Designing a minibinder against a YbaB/EbfC family protein

The surface this binder covers is largely hydrophobic, formed by helices and loops near the two ends of the target sequence. The target is a YbaB/EbfC family nucleoid-associated protein from a Saprospiraceae bacterium, possibly just one domain of it. All structures and binding effects here, however believable, are computed rather than measured.

Target sequence: MFGDLMGNLEEQQAVMQEKLKQITVEETMEGIKITGNATKQITNISIAKDLTINYDSEMLEDLLLTCFNRYIIKVQKIEAEESQKLMQSILPPGFGDMFK

Starting binder, 94 residues: SRESWRRLLRILRRDDEAARRDFLRELREADVSPEQAIFLLLVMYVYGAPDFAREVLDELDLGEEYDELGDEGLERLYDFFARNRAGLDAVANA

Mutations always refer to the binder. Each mutant is made from, and compared with, the current lead, which is initially the starting design.

1. Q: What do R76G and F80H, both in helix 6, do? A: They are predicted to be harmful, and no reliable complex emerges. Binder R76 had touched target M6 and formed a salt bridge with target E10, while binder F80 lay against target L9, Q13, L86, M87 and I90. Glycine may loosen the helix, and polar histidine may suit this oily patch poorly.

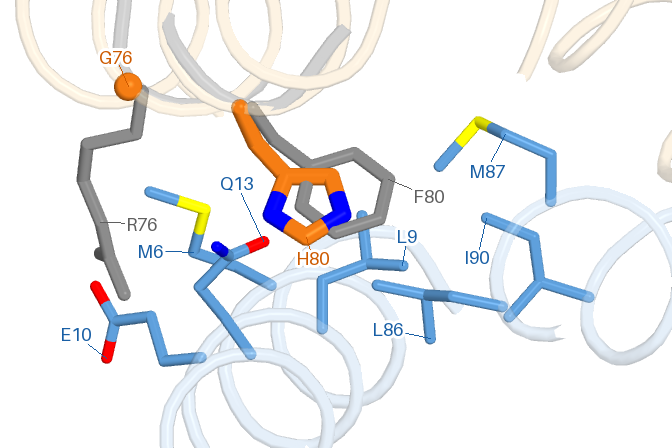
R76G and F80H near target M6, E10, L86 and M87, with old side chains in gray, new ones in orange and target residues in blue. Throughout, dashed lines are the polar contacts of just the one model drawn; the discussion ignores those that don't recur across predictions.

2. Q: How does R76L fare alone? A: It is predicted to be harmless. Leucine keeps the contact with target M6 but gives up the salt bridge to target E10, so that charge pair seems dispensable. The current lead stays.

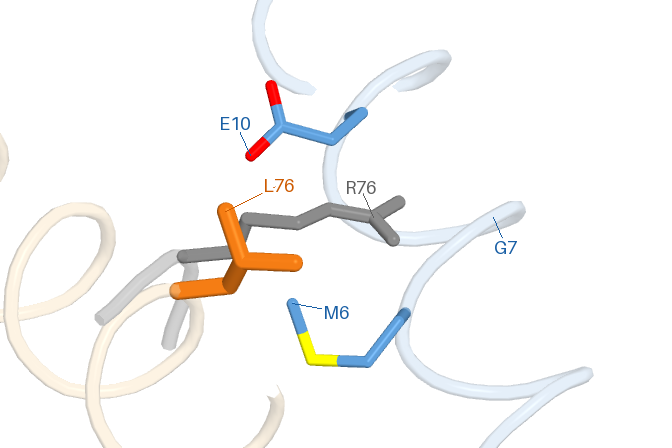
R76L beside target M6, G7 and E10.

3. Q: What follows from R7L in helix 1 and L40A in helix 3? A: The score hardly moves. Binder R7 only grazed target F99, whereas binder L40 rested on target F95 and M98. Neither replacement holds a steady contact, suggesting that this packing can be spared.

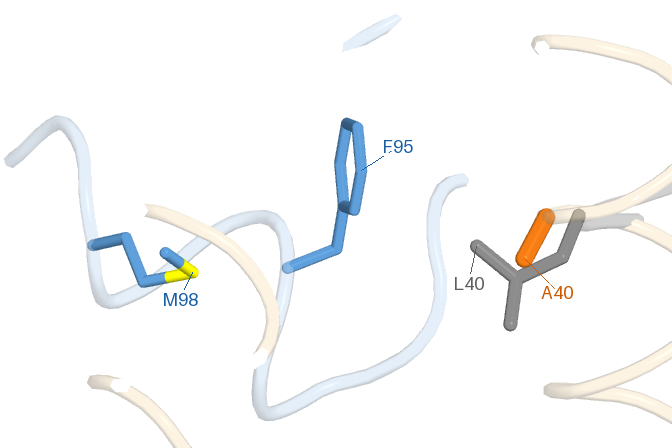
L40A with target F95 and M98.

4. Q: Does the charge reversal E68R in helix 5 matter? A: No real change in binding is predicted. The glutamate lay against target F2, and the arginine finds no lasting partner, so this contact probably contributes little.

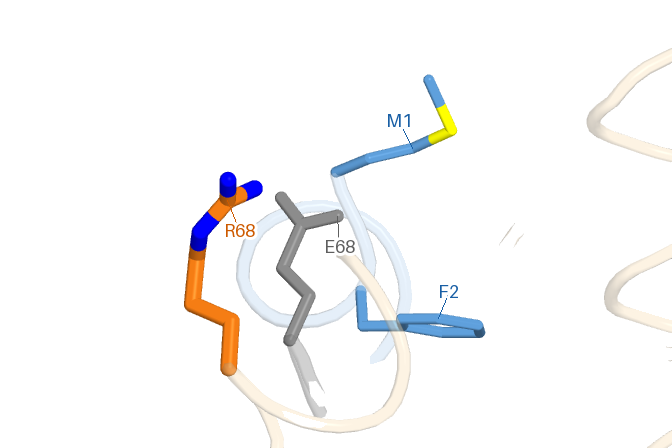
E68R near target M1 and F2.

5. Q: What about S1R, at the binder's N-terminus, with E68D? A: The pair is predicted to be neutral. Arginine loses serine's faint touch on target G96. The shorter aspartate still meets target F2 and adds hydrogen bonds to the backbone of target F2 and G3, without a net gain.

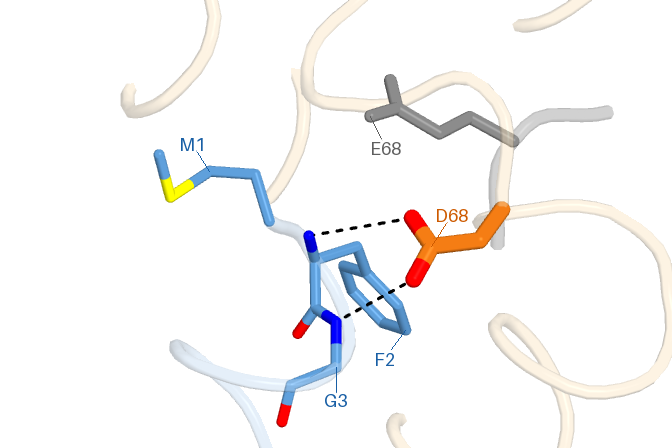
E68D with target M1, F2 and G3.

6. Q: How does helix 2 respond to E17P? A: The mutation is predicted to be harmless. Neither residue has a steady contact with the target. Proline often disrupts helices, but this site lies near the helix's start, where it is more easily accommodated.

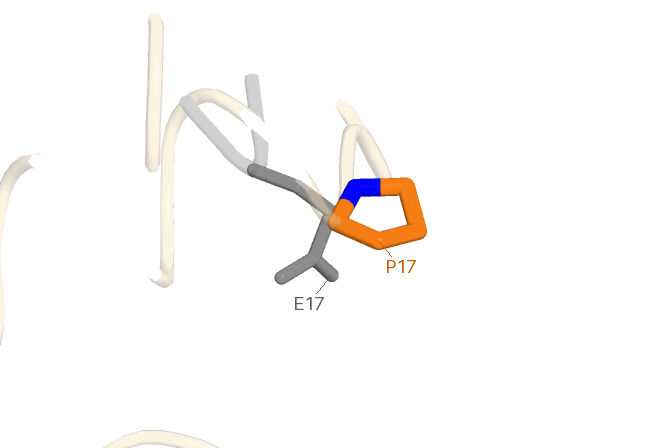
E17P, with no target residue close enough to be drawn.

7. Q: What is the effect of L69M in helix 5 with F81Y in helix 6? A: The mutant scores about level with the current lead. Methionine takes over leucine's hydrophobic contact with target F2. Tyrosine loses phenylalanine's hold on target M87 and I90, though new contacts from binder I38 to target L5 and M6 may compensate.

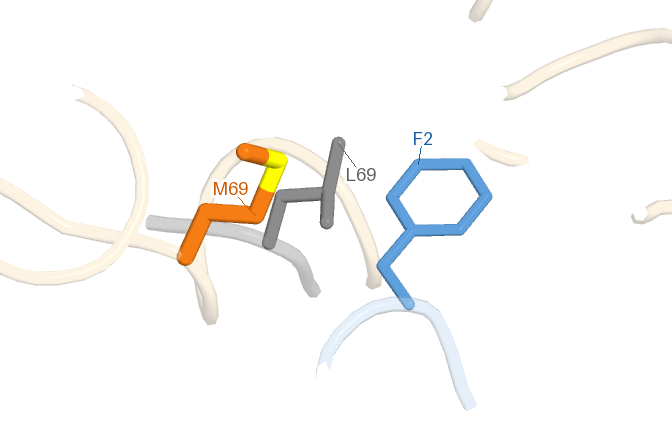
L69M next to target F2.

8. Q: Does S1V with E68K shift the result? A: Predicted binding stays much the same. Valine reaches target L91, while lysine lets go of target F2. Binder position 68 has now accepted either charge.

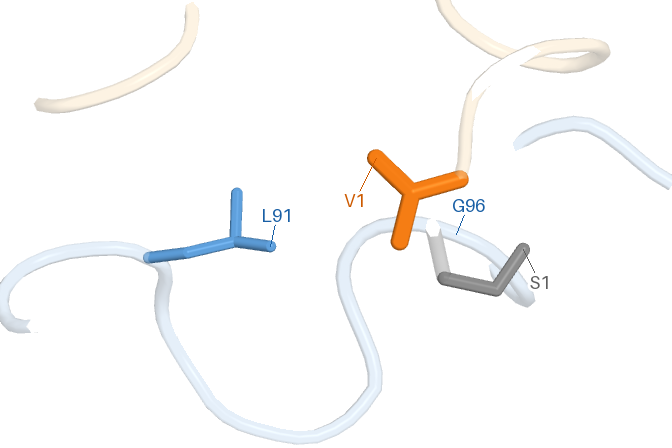
S1V with target L91 and G96.

9. Q: How do F23M in helix 2 and E35N in helix 3 perform? A: They are predicted to make little difference. Methionine covers target F99 as phenylalanine did, so a ring seems unnecessary. Asparagine trades glutamate's marginal contacts with target F2 and L5 for one with target P92.

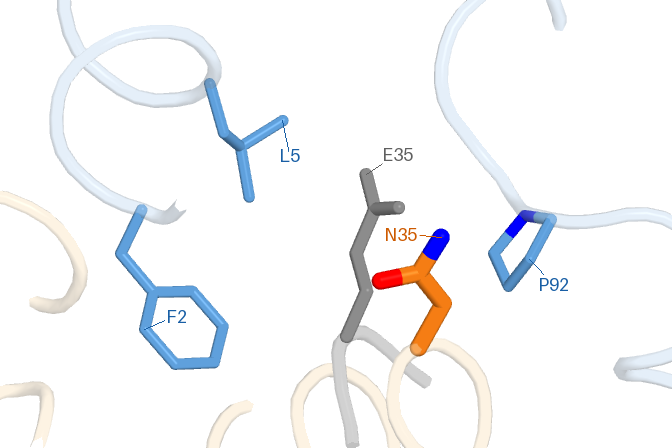
E35N among target F2, L5 and P92.

10. Q: What happens with E65L in helix 5 and L88P in helix 6? A: They are predicted to impair binding severely, leaving no trustworthy arrangement of the chains. Binder E65 had touched target F2, and binder L88 target M87. Proline, lacking a backbone NH, may break this interface helix, although the pair cannot be separated.

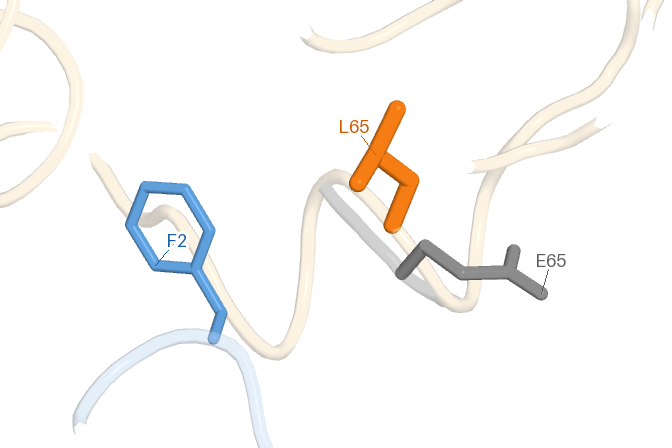
E65L beside target F2.

11. Q: What comes of F39L in helix 3 with L77K in helix 6? A: The mutant is far inferior by the score and cannot be placed reliably on the target. Binder F39 had covered target L91 and P92, and binder L77 target M6. Shrinking the first and putting a charge at the second could each spoil hydrophobic packing.

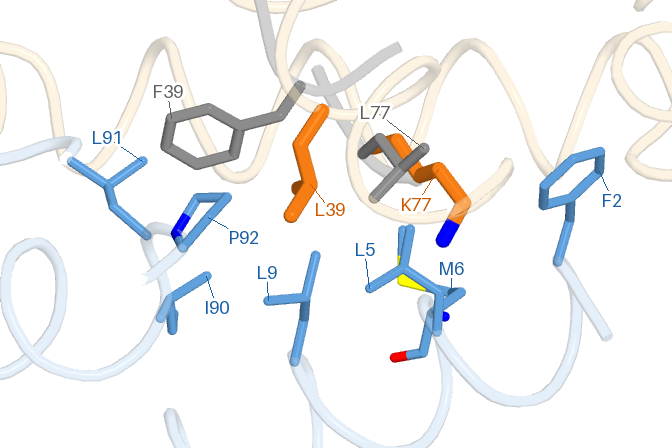
F39L and L77K with target residues including M6, L91 and P92.

12. Q: And F39Y with E65Y? A: These are predicted to be harmless. Binder Y39 keeps an aromatic ring on target P92, exchanging target L91 for L5 and I90. Binder position 65 shifts from target F2 to M1. Its glutamate is evidently replaceable, which adds to the suspicion of proline in mutant 10.

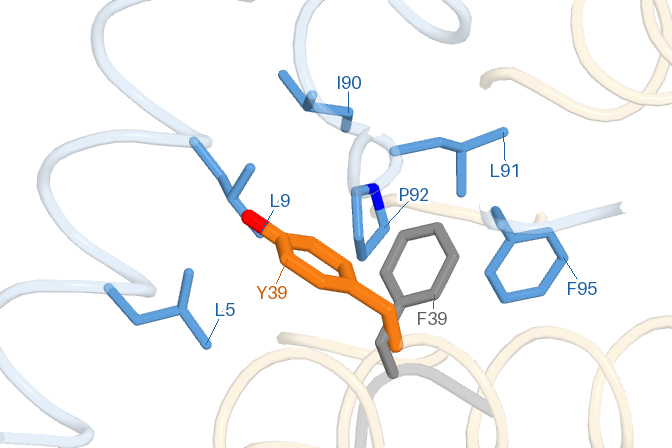
F39Y near target L5, I90, L91 and P92.

13. Q: What do R2S in helix 1 and F23L in helix 2 do? A: They are predicted to improve binding, and the mutant becomes the current lead. Binder position 2 makes no steady contact either way, and leucine retains the contact with target F99. Binder Q36 gains target M98, but did so in neutral mutants too, so the contacts leave the gain unexplained.

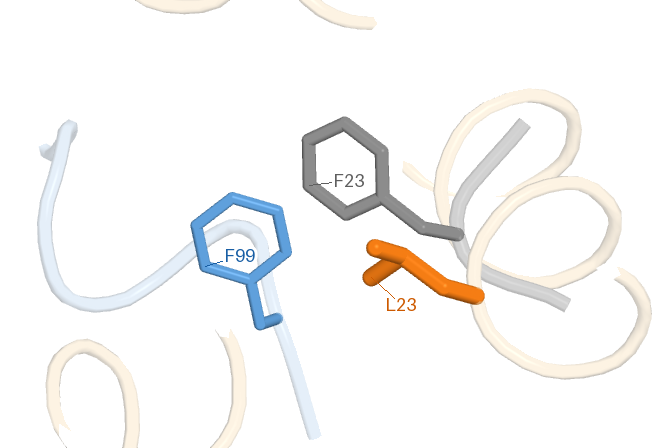
F23L against target F99.

14. Q: How does V91I, near the end of helix 6, compare? A: It is superior by the score and is carried forward. Valine touched target Q84 and Q88, while isoleucine touches only the latter. Its extra carbon might fit better or steady the helix, but no added contact accounts for the result.

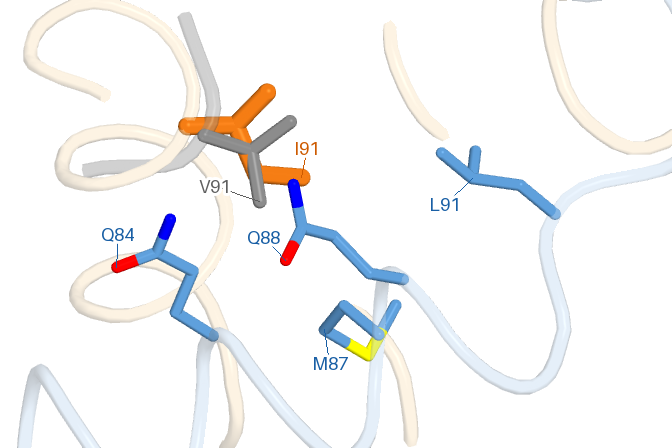
V91I with target Q84, M87, Q88 and L91.

15. Q: What is the outcome of S4T in helix 1 with F39W? A: The pair is predicted to be harmful and is dropped. Threonine firms up serine's light contacts with target G96 and F99. Tryptophan keeps target I90 and P92 but swaps target L91 and F95 for L5 and L9. The larger ring may fit poorly, though neither mutation is tested alone.

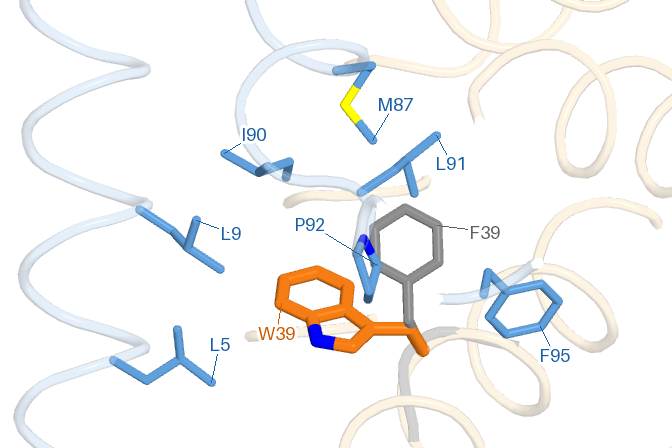
F39W among target L5, L9, I90, L91, P92 and F95.

16. Q: What does F80H do alongside A90P, also in helix 6? A: Predicted binding is greatly impaired, with no dependable complex. Histidine again replaces the ring nestled around target L86, M87 and I90, and proline replaces an alanine touching target Q84. Added polarity, a distorted helix or both could be responsible.

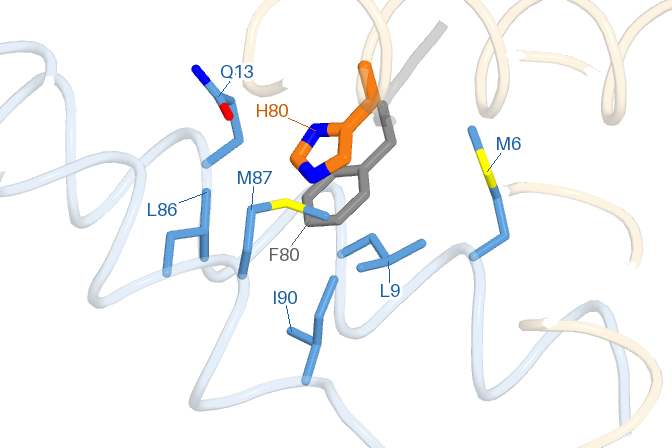
F80H with target L9, Q13, L86, M87 and I90.

17. Q: How do L27I in helix 2 and R83S in helix 6 fare? A: They are predicted to be harmless, and the current lead stands. Isoleucine gives up leucine's contact with target F99 and just brushes target M98. Serine, like arginine, only skims target Q13, suggesting a peripheral site.

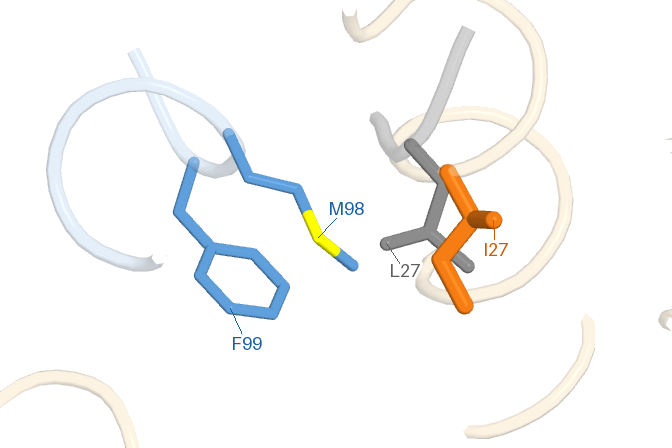
L27I near target M98 and F99.

18. Q: What results from W5L in helix 1 with I38L in helix 3? A: They are predicted to be helpful, and both join the current lead. Binder L5 covers target L91 and F95, as the bulkier tryptophan did. Binder L38 reaches target F2, which isoleucine no longer held, and binder Y66 and E68 also gain contacts there. Better enclosure of that ring may explain the gain, but the credit belongs to the pair.

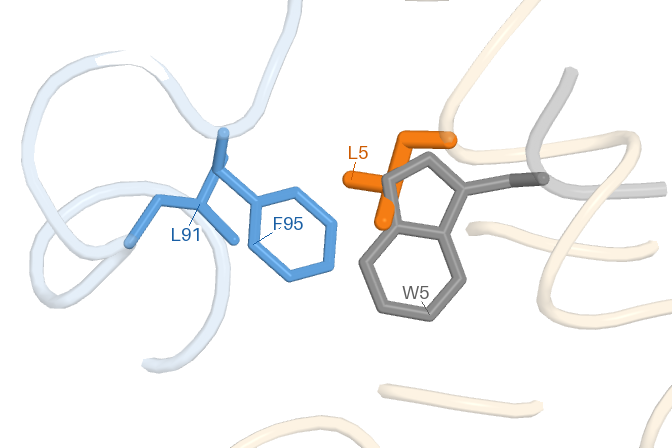
W5L with target L91 and F95.

19. Q: What about R76E with F80L? A: The mutant is inferior by the score and is set aside. Glutamate still touches target M6, but brings a like charge near target E10 in place of the salt bridge. Leucine keeps target L9 and Q13 but loses target L86, M87 and I90. Since R76L was tolerated, repulsion or lost packing is a likelier cause than the missing salt bridge.

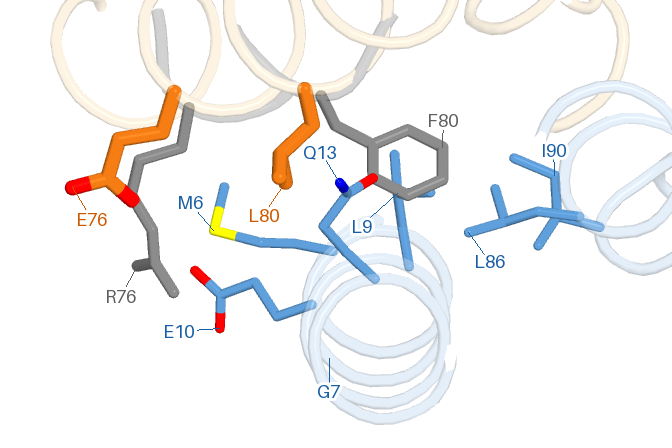
R76E and F80L near target M6, E10, L86 and I90.

The best design is mutant 18, which carries R2S, W5L, F23L, I38L and V91I. It is far superior to the start by the score, and its interface is modelled with confidence.

Final binder: SSESLRRLLRILRRDDEAARRDLLRELREADVSPEQALFLLLVMYVYGAPDFAREVLDELDLGEEYDELGDEGLERLYDFFARNRAGLDAIANA

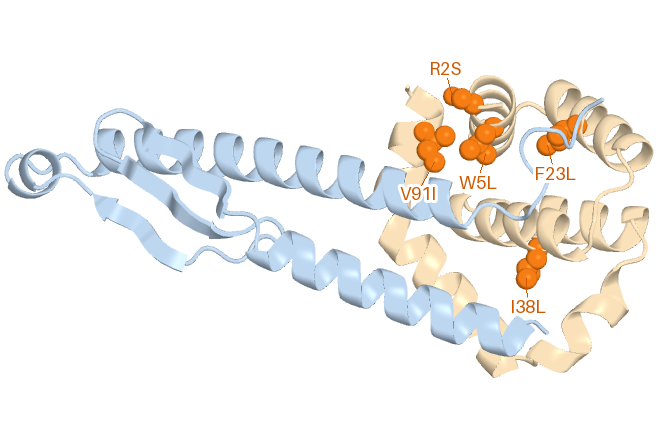
The final complex, with the target in pale blue, the binder in pale orange and side chains that differ from the start as orange spheres.

For this target, the predictions favor a hydrophobic center built on binder F39 and F80, which together cover target L9, L86, M87, I90, L91, P92 and F95. Phenylalanine is the safest choice at both, with tyrosine tolerated at 39. Binder L77 and L88 flank them against target M6 and M87. Binder Q36 adds hydrogen bonds to the backbone of target P93 and G94, and binder N84 to target Q13 and S83, though neither was varied.

Around this center, the predictions favor medium-sized aliphatic side chains on the binder: L5 against target L91 and F95, L23 against target F99, L38 against target F2 and I91 against target Q88. Binder position 68 accepts either charge, and 76 accepts arginine or leucine.

The binder changes to avoid are proline or glycine within helix 6, lysine at 77, glutamate at 76 facing target E10, histidine or leucine at 80, and leucine or tryptophan at 39. Each appeared only in double mutants, so these are cautions drawn from the predictions, with individual blame unsettled.